Mutating a minibinder against a PadR family transcriptional regulator

The target, a PadR family transcriptional regulator from Planctomycetota, or possibly one domain of it: MRLNKKTLDGNIETLLLAVLSEGPSYGYQIVRELGERTGGVLKLGEGTVYPVLHRMQERGLIAARWSKGPSGRPRKYYRVTRRGGTALKQNAQQWAGLVEVMQSVLGDAAAG

The starting design, a minibinder of 74 residues: SHSLSREEYEEALFILVIAYFIAIAVIRRRLRRARRRRGARGSREERRLRRLLRAAERRFERVIEELRELERAA

This is the structural model for those sequences.
């Protein structure tokens, strides 16, 4: 899946917005949820995710606050801002036409 | 029109996993907004969004299963 890693890397910000749109979460939990919801297809390491979260916070797409995690120790929870929600919607709209084309191609391949 | 190679087919499926993951998140966010509205317009929008969500979730699951099957066959 080498080509799949390049595609995944190009979409990390939007994927993180998608996870966080479901509710506030912290770095480890974000990575875990992405993998679990996709049966292991979408895998990101914490080392890849944290720099992206930092840049998204700087751009105002997400906001952070400290809160107690499951262990009782402080964790940095992120949430999507209004600006981040708009970015998610805009990025998703760019994919809408591509999804339709891909489904047509896959349906054609399955029929043949 | 050309048949897809196995690699091209797998990449198309992977792109769809990303696209459906994102789409499902957007639909769920809109559904939460629709549930806060009152009246017939809100109810129609909620029903429409629930239908879209179920369809997207089914396609998402199929794409993931197809990728897993291809990996087992390799």
């Amino acid at each position: 899946m080498r080509l799949n890693k390049k595609t995944l890397d190009g979409n990390i910000e939007t994927l993180l917005l998608a996870v966080l749109s479901e509710g506030p979460s912290y770095g480890y939990q974000i990575v875990r949820e992405l993998g679990e919801r996709t049966g292991g297809v979408l895998k990101l390491g914490e080392g890849t995710v944290y720099p992206v979260l930092h840049r998204m916070q700087e751009r105002g797409l997400i906001a952070a606050r400290w809160s107690k995690g499951p262990s009782g120790r402080p964790r940095k929870y992120y949430r999507v801002t209004r600006r981040g929600g708009t970015a998610l919607k805009q990025n998703a709209q760019q994919w809408a036409g591509l999804v339709e084309v891909m489904q047509s191609v896959l349906g054609d391949a399955a029929a043949g | 029109s050309h048949s897809l190679s196995r690699e091209e087919y797998e990449e198309a499926l992977f792109i769809l996993v990303i696209a459906y993951f994102i789409a499902i998140a957007v639909i769920r966010r809109r559904l939460r907004r629709a549930r806060r509205r009152r009246g017939a317009r809100g109810s129609r929008e909620e029903r429409r969004l629930r239908r879209l969500l179920r369809a997207a979730e089914r396609r998402f699951e199929r794409v993931i299963e197809e990728l897993r099957e291809l990996e087992r066959a390799a």

The site is a largely hydrophobic surface, formed mostly by target helices. The binder's first helix lies along it, with target Leu15, Val41 and Leu42 on one side and Trp95, Val99, Met102 and Leu106 on the other. At a polar edge, binder Arg28 and Arg32 form salt bridges with target Glu22. The binder's second helix adds contacts around target Arg37, Thr38 and Val41.

All structures and binding changes here are predicted by a computational model, and none is measured. Each trial mutates the running best, which at first is the starting design.

1. Do L4F and Y20F increase predicted binding, decrease it or leave it unchanged? They decrease it. Binder Tyr20 rests against target Val99 and hydrogen bonds to Gln103, whereas phenylalanine lacks the hydroxyl and only grazes both. In the binder's opening loop, Phe4 keeps target Val105 and adds Leu106. The lost hydrogen bond is a plausible cause, though the two mutations are not tested separately. The starting design stays.

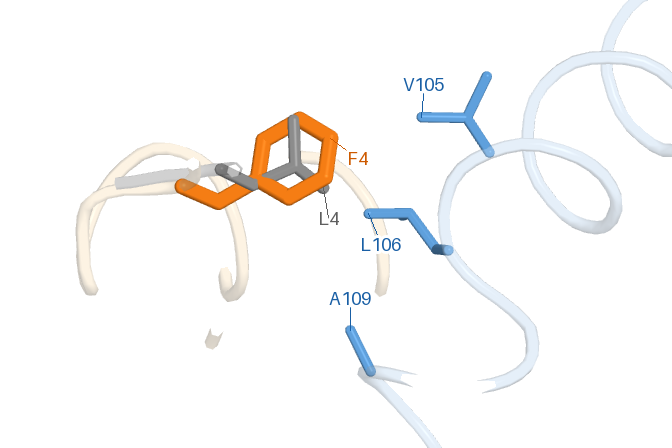
L4F beside target Val105, Leu106 and Ala109, with the old side chain in gray, the new one in orange and target residues in blue. Here and below, any dashes link polar atoms that lie close in one sampled model; some don't hold up in repeat predictions, and the text doesn't count them.

2. Are V17N and A25E likely to reinforce the interaction? No, they are predicted to undermine it severely, and both are dropped. Binder Val17 sits against target Val41 and Leu42, and binder Ala25 against target Ala18. The variant cannot be placed reliably, so its contacts are unknown. Burying an amide or a charge in these nonpolar spots may cost favorable interactions with water.

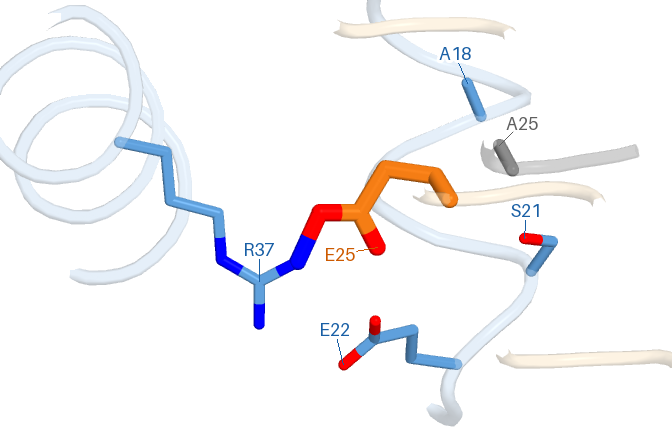
A25E with target Ala18, Ser21, Glu22 and Arg37.

3. How do Y9R and E66L change predicted affinity? They probably leave it about the same, so neither is kept. Binder Tyr9 leans on target Leu106, which arginine hardly reaches. On the second helix, Leu66 meets target Ala109, where glutamate has no stable partner. One small hydrophobic contact may be replacing another.

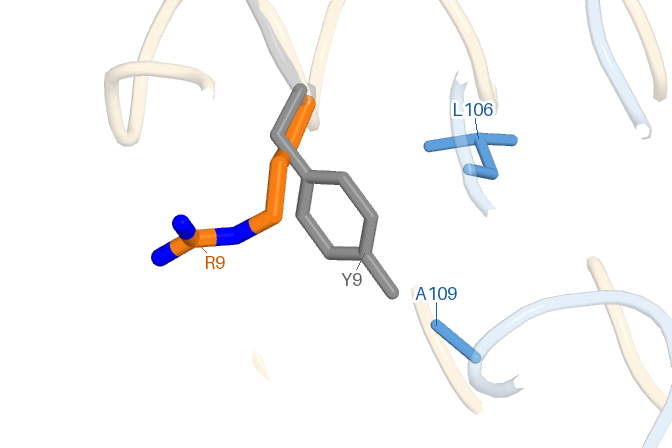
Y9R near target Leu106 and Ala109.

4. Is the V26A and R29M variant predicted to bind worse than the running best? No, it is predicted to bind better and becomes the running best. Shortening binder Val26 gives up target Leu88 and leaves a faint touch on Ala92. One turn along, Met29 settles against target Gly85, which Arg29 only brushes. A flexible, uncharged side chain may suit the surface that glycine leaves open, but either mutation could be responsible.

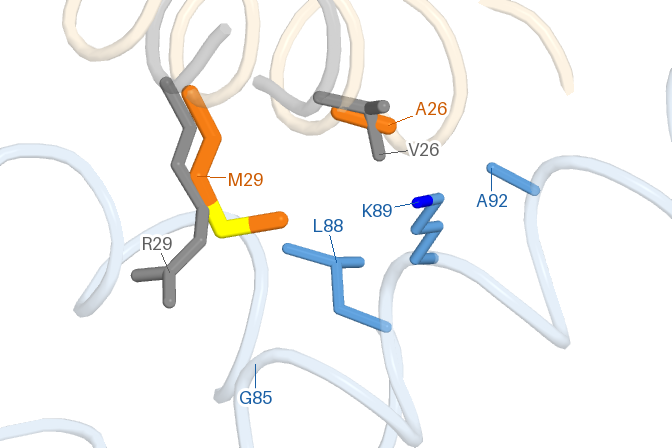
V26A and R29M with target Gly85, Leu88, Lys89 and Ala92.

5. With V17T and I22G, is modelled binding increased, decreased or unchanged? It is greatly decreased, and the pair is discarded. Binder Val17 contacts target Thr38, Val41 and Leu42, while the more polar threonine keeps only Leu42. Binder Ile22 fits among target Thr14, Leu15, Ala92 and Trp95, and glycine gives up nearly all of this. It probably leaves a cavity and may also loosen the helix.

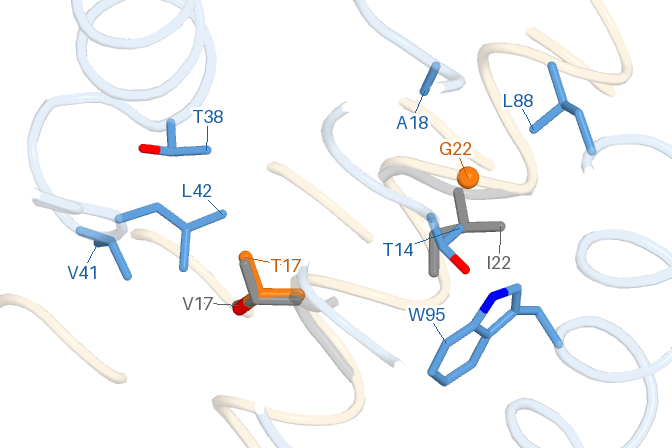
V17T and I22G among target Thr14, Ala18, Thr38, Val41, Leu42, Leu88 and Trp95.

6. Are A25G and R28A expected to strengthen the interaction? No, it is likely left as is, and the running best stands. Binder Ala28 loses the salt bridge to target Glu22, but also removes a positive charge near target Arg37. Gly25 trades contact with target Ala18 for a backbone hydrogen bond to Ser21, and binder Met29 gains target Ser21 and Val80. These changes may cancel.

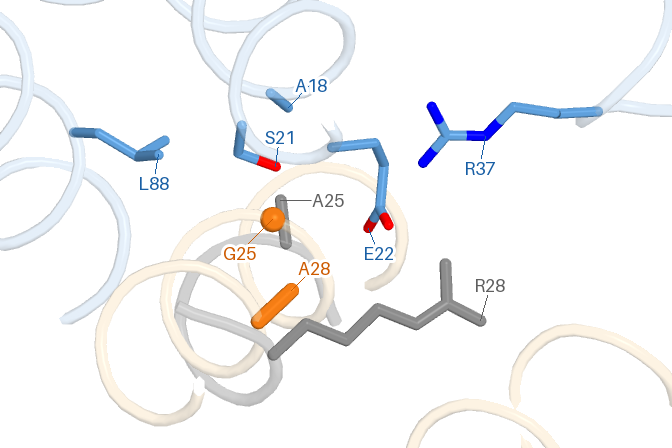
A25G and R28A near target Ala18, Ser21, Glu22 and Arg37.

7. What do A23I and R68H do to computed affinity? They probably raise it, and both join V26A and R29M in the running best. Binder Ala23 scarcely reaches target Ala92, whereas isoleucine lies against Trp95 and Ala96. Binder His68 rests on target Gly39 and hydrogen bonds to its backbone, where arginine makes only glancing contact. Both turn a marginal position into a close fit, so the credit cannot be divided.

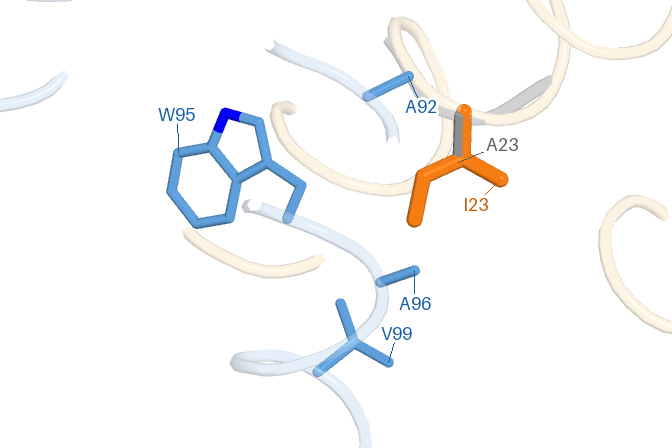
A23I beside target Ala92, Trp95, Ala96 and Val99.

8. Does the H2N and E11M variant bind worse than the running best in the model? Yes, it does, so it is set aside. Binder position 2 has no lasting contact with either side chain. Met11 keeps glutamate's contact with target Leu3 and adds Met1. Elsewhere, binder Ile18 exchanges target Thr7 for Trp95, and binder Met29 loses target Leu88. These mixed shifts do not clearly explain the decline.

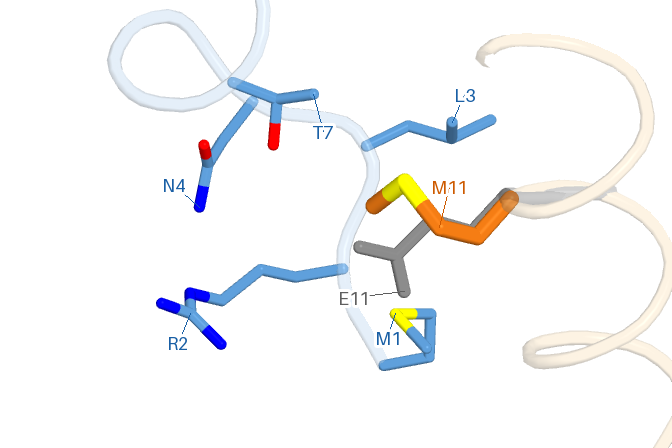
E11M with target Met1, Arg2, Leu3, Asn4 and Thr7.

9. Do S3N and A19G move predicted binding up, down or neither? Neither to any real extent, and they are not carried forward. Binder position 3 stays off the interface. Binder Ala19 touches target Trp95, while glycine only skims Trp95 and Val99. Binder Ile18 and Ile23 pick up those two target residues respectively, perhaps making up for the missing methyl group.

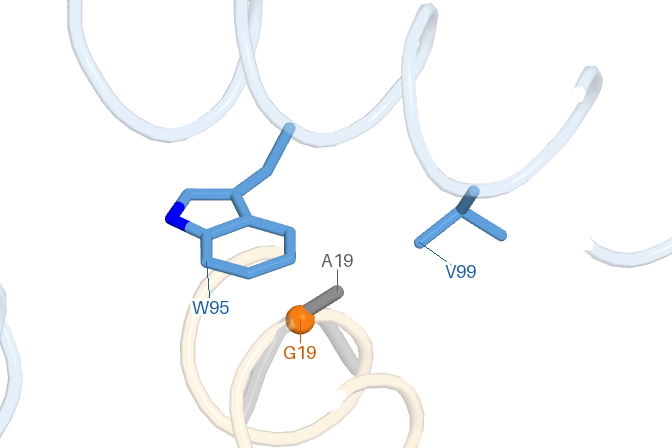
A19G beside target Trp95 and Val99.

10. Is the interaction likely to be reinforced by I18P and E71V? No, it is predicted to weaken, and the pair is dropped. Binder Ile18 contacts target Thr7, Asn11 and Leu42, while proline contacts Leu15 and Leu42. Binder Phe14 also loses target Leu8 and Leu42, and binder Ile15 loses target Trp95. Proline cannot donate a backbone hydrogen bond, so a distorted helix may explain these neighboring losses. Position 71 has no stable contact before or after.

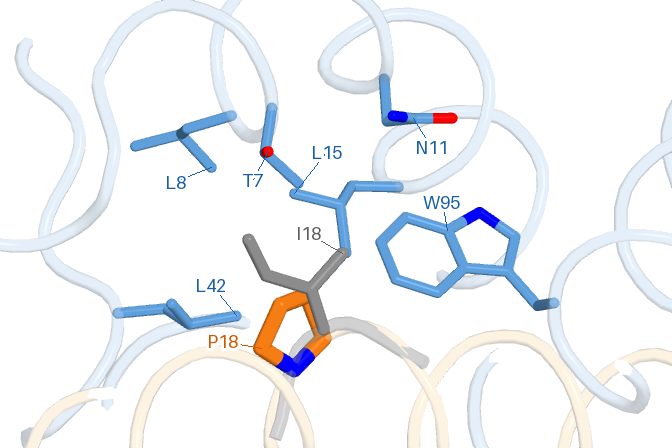
I18P among target Thr7, Leu8, Asn11, Leu15, Leu42 and Trp95.

11. How do A19G and E71R affect expected affinity? They probably leave it unchanged, and the running best holds. Gly19 again eases off target Trp95 as nearby binder isoleucines gain contacts. Binder His68 stops resting against target Gly39, with no evident net cost. Neither Glu71 nor Arg71 engages the target steadily, which may be why reversing the charge is tolerated.

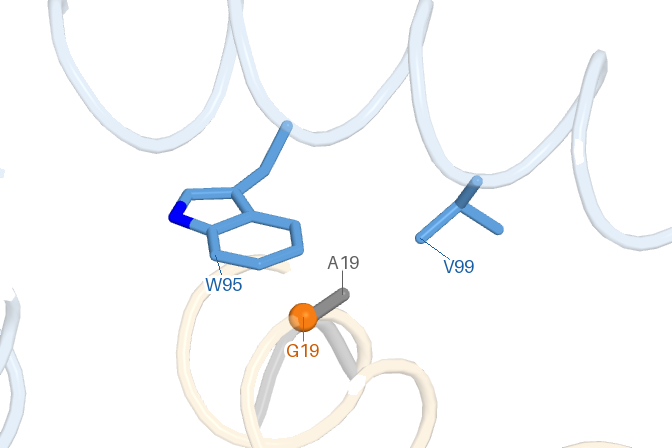
A19G with target Trp95 and Val99.

12. Is the S3N and E71R variant a worse predicted binder than the running best? No, it is about equivalent, and is not adopted. Binder Asn3, like serine, finds no partner, and Arg71 just brushes target Asn4. Binder His68 again loses its packing against target Gly39, suggesting that this packing is not essential.

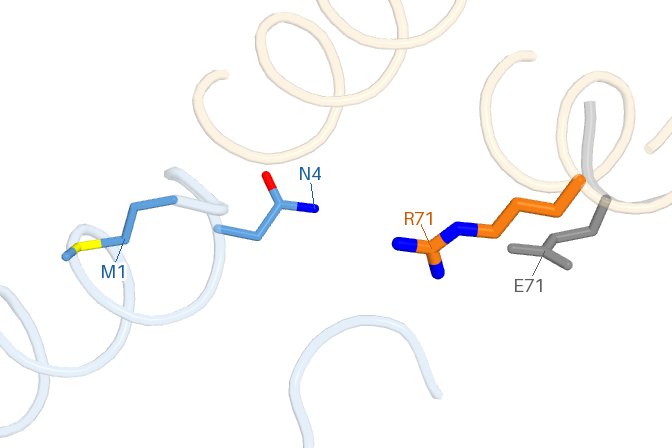
E71R near target Met1 and Asn4.

13. Do R30M and L31I increase modelled binding, decrease it or leave it unchanged? They leave it essentially unchanged, and neither is retained. Binder Met30 reaches target Lys89, which arginine does not hold, while position 31 stays out of contact. An extra contact at the rim seems to add little.

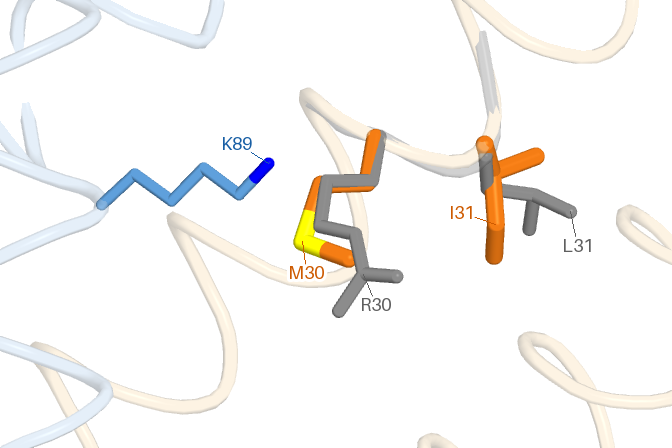
R30M and L31I with target Lys89.

14. Should A12I and L70V be expected to reinforce the interaction? No, it likely stays as it is, and so does the running best. Binder Ile12 touches target Leu106 just as alanine does, so the added bulk finds no new partner here. Neither leucine nor valine at binder position 70 holds on to the target.

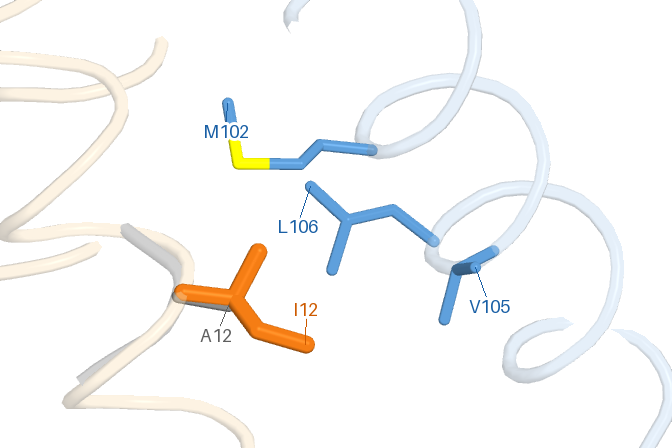
A12I beside target Met102, Val105 and Leu106.

15. How do F14W and F21M change predicted affinity? They lower it sharply and are discarded. Binder Phe21 fills a pocket lined by target Leu15, Ala18, Val19, Leu34, Arg37 and Thr38, and methionine loses Val19, Leu34 and Thr38. Binder Trp14 keeps target Val41 and Leu42 but loses phenylalanine's contacts with Asn4 and Leu8. One side chain may be too slender and the other too bulky, though their effects are not separated.

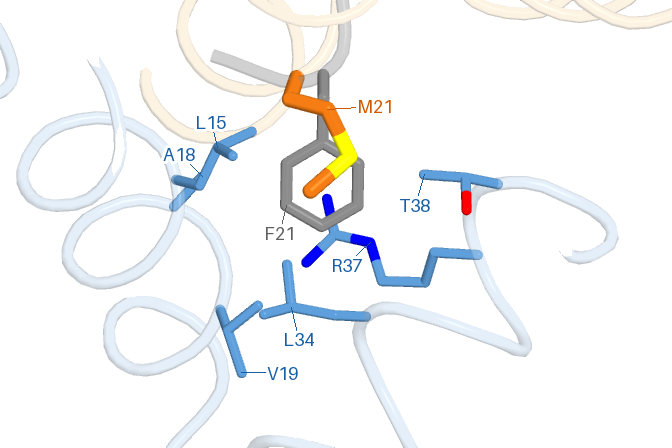
F21M among target Leu15, Ala18, Val19, Leu34, Arg37 and Thr38.

16. Is the A19G and E71A variant computed to bind worse than the running best? No, it is roughly equal, and nothing is carried forward. Gly19 loosens the contact with target Trp95, while binder Leu16 gains target Gln103 and binder Ile18 gains target Leu8. Ala71, like glutamate, has no regular partner, so that charge appears dispensable.

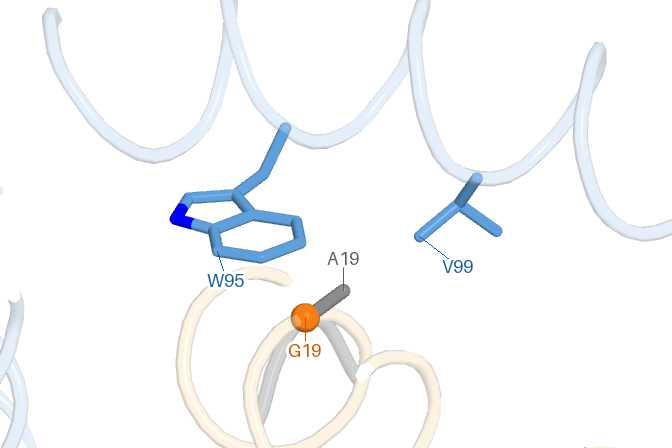
A19G next to target Trp95 and Val99.

17. With A12I and A19G, does predicted binding rise, fall or hold level? It holds about level, leaving the running best in place. This time binder Ile12 reaches target Met102 and Val105 as well as Leu106, while Gly19 draws away from target Trp95. Each mutation also appears in other neutral pairs, so two tolerated changes seem likelier than a large gain cancelling a large loss.

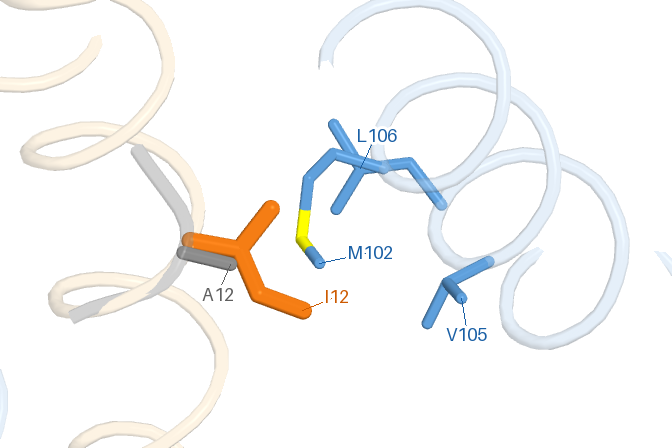
A12I with target Met102, Val105 and Leu106.

18. Are A19G and G39S likely to strengthen the interaction? No, the prediction is about the same, and neither is kept. Binder position 39 lies in a loop and has no settled target contact as glycine or serine. Gly19 once more gives up close contact with target Trp95, while binder Ile18 and Ile23 gain target Trp95 and Val99, possibly compensating.

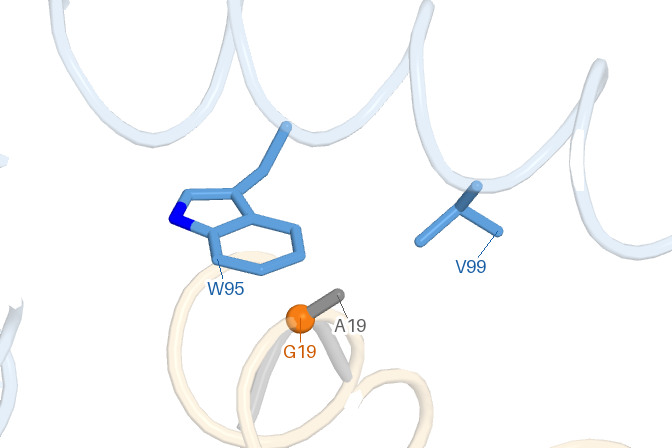
A19G near target Trp95 and Val99.

19. What do F21L and R33K do to modelled affinity? They lower it greatly, and both are dropped. Binder Leu21 keeps target Leu15, Arg37 and Thr38 but loses the ring's contacts with Ala18, Val19 and Leu34. Binder Lys33 brings a positive charge close to target Lys89, where Arg33 has no stable contact. Repulsion may contribute, but both trials that replace Phe21 fare far worse, suggesting that its pocket favors a broad aromatic ring.

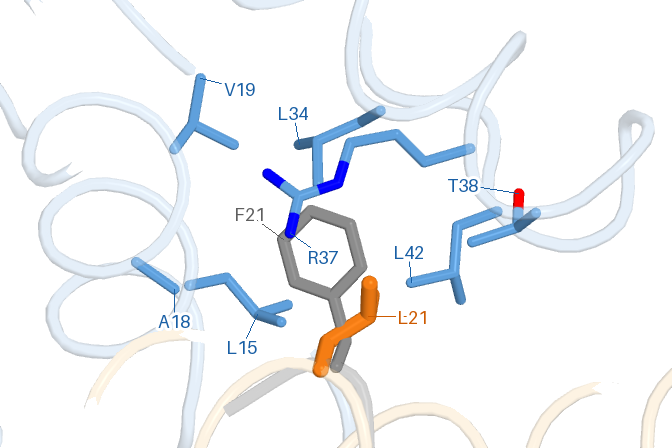
F21L among target Leu15, Ala18, Val19, Leu34, Arg37, Thr38 and Leu42.

The best design overall carries V26A and R29M from trial 4 and A23I and R68H from trial 7. It is predicted to bind far better than the start, and its interface is modelled with confidence.

Its sequence: SHSLSREEYEEALFILVIAYFIIIAAIRMRLRRARRRRGARGSREERRLRRLLRAAERRFERVIEELHELERAA

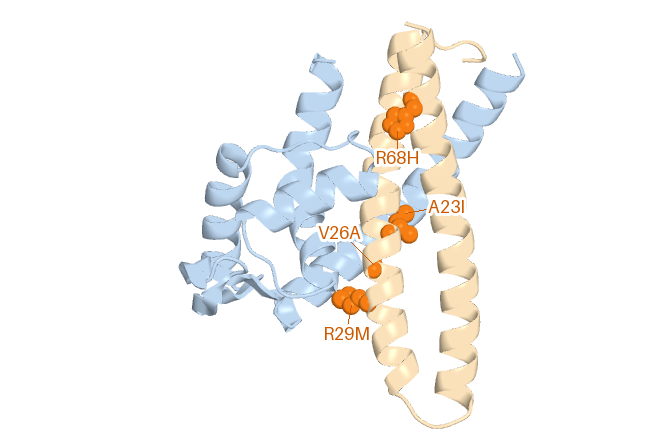
The whole final complex, with the target in pale blue, the binder in pale orange and side chains that differ from the start as orange spheres.

The predictions favor an unbroken binder helix with a closely fitted hydrophobic face: phenylalanine at 14 and 21, valine at 17, and isoleucine at 18 and 22. Binder Ile15 and Leu16 cover the target helix bearing Trp95 and Met102, and binder Tyr20 offers a hydroxyl to target Gln103. Around this core, the favored additions are Ile23 against target Trp95 together with His68 at the backbone of target Gly39, and a small Ala26 together with Met29 over target Gly85 and Leu88. Since the mutations come in pairs, each single preference is an inference.

Binder positions 3, 12, 19, 30, 31, 39, 70 and 71 accept substitutions with little predicted effect, and the salt bridge from binder Arg28 can be traded for other contacts. The predictions argue against polar side chains at 17, proline at 18, glycine at 22, and exchanging the core phenylalanines for hydrophobic residues of a different size or shape.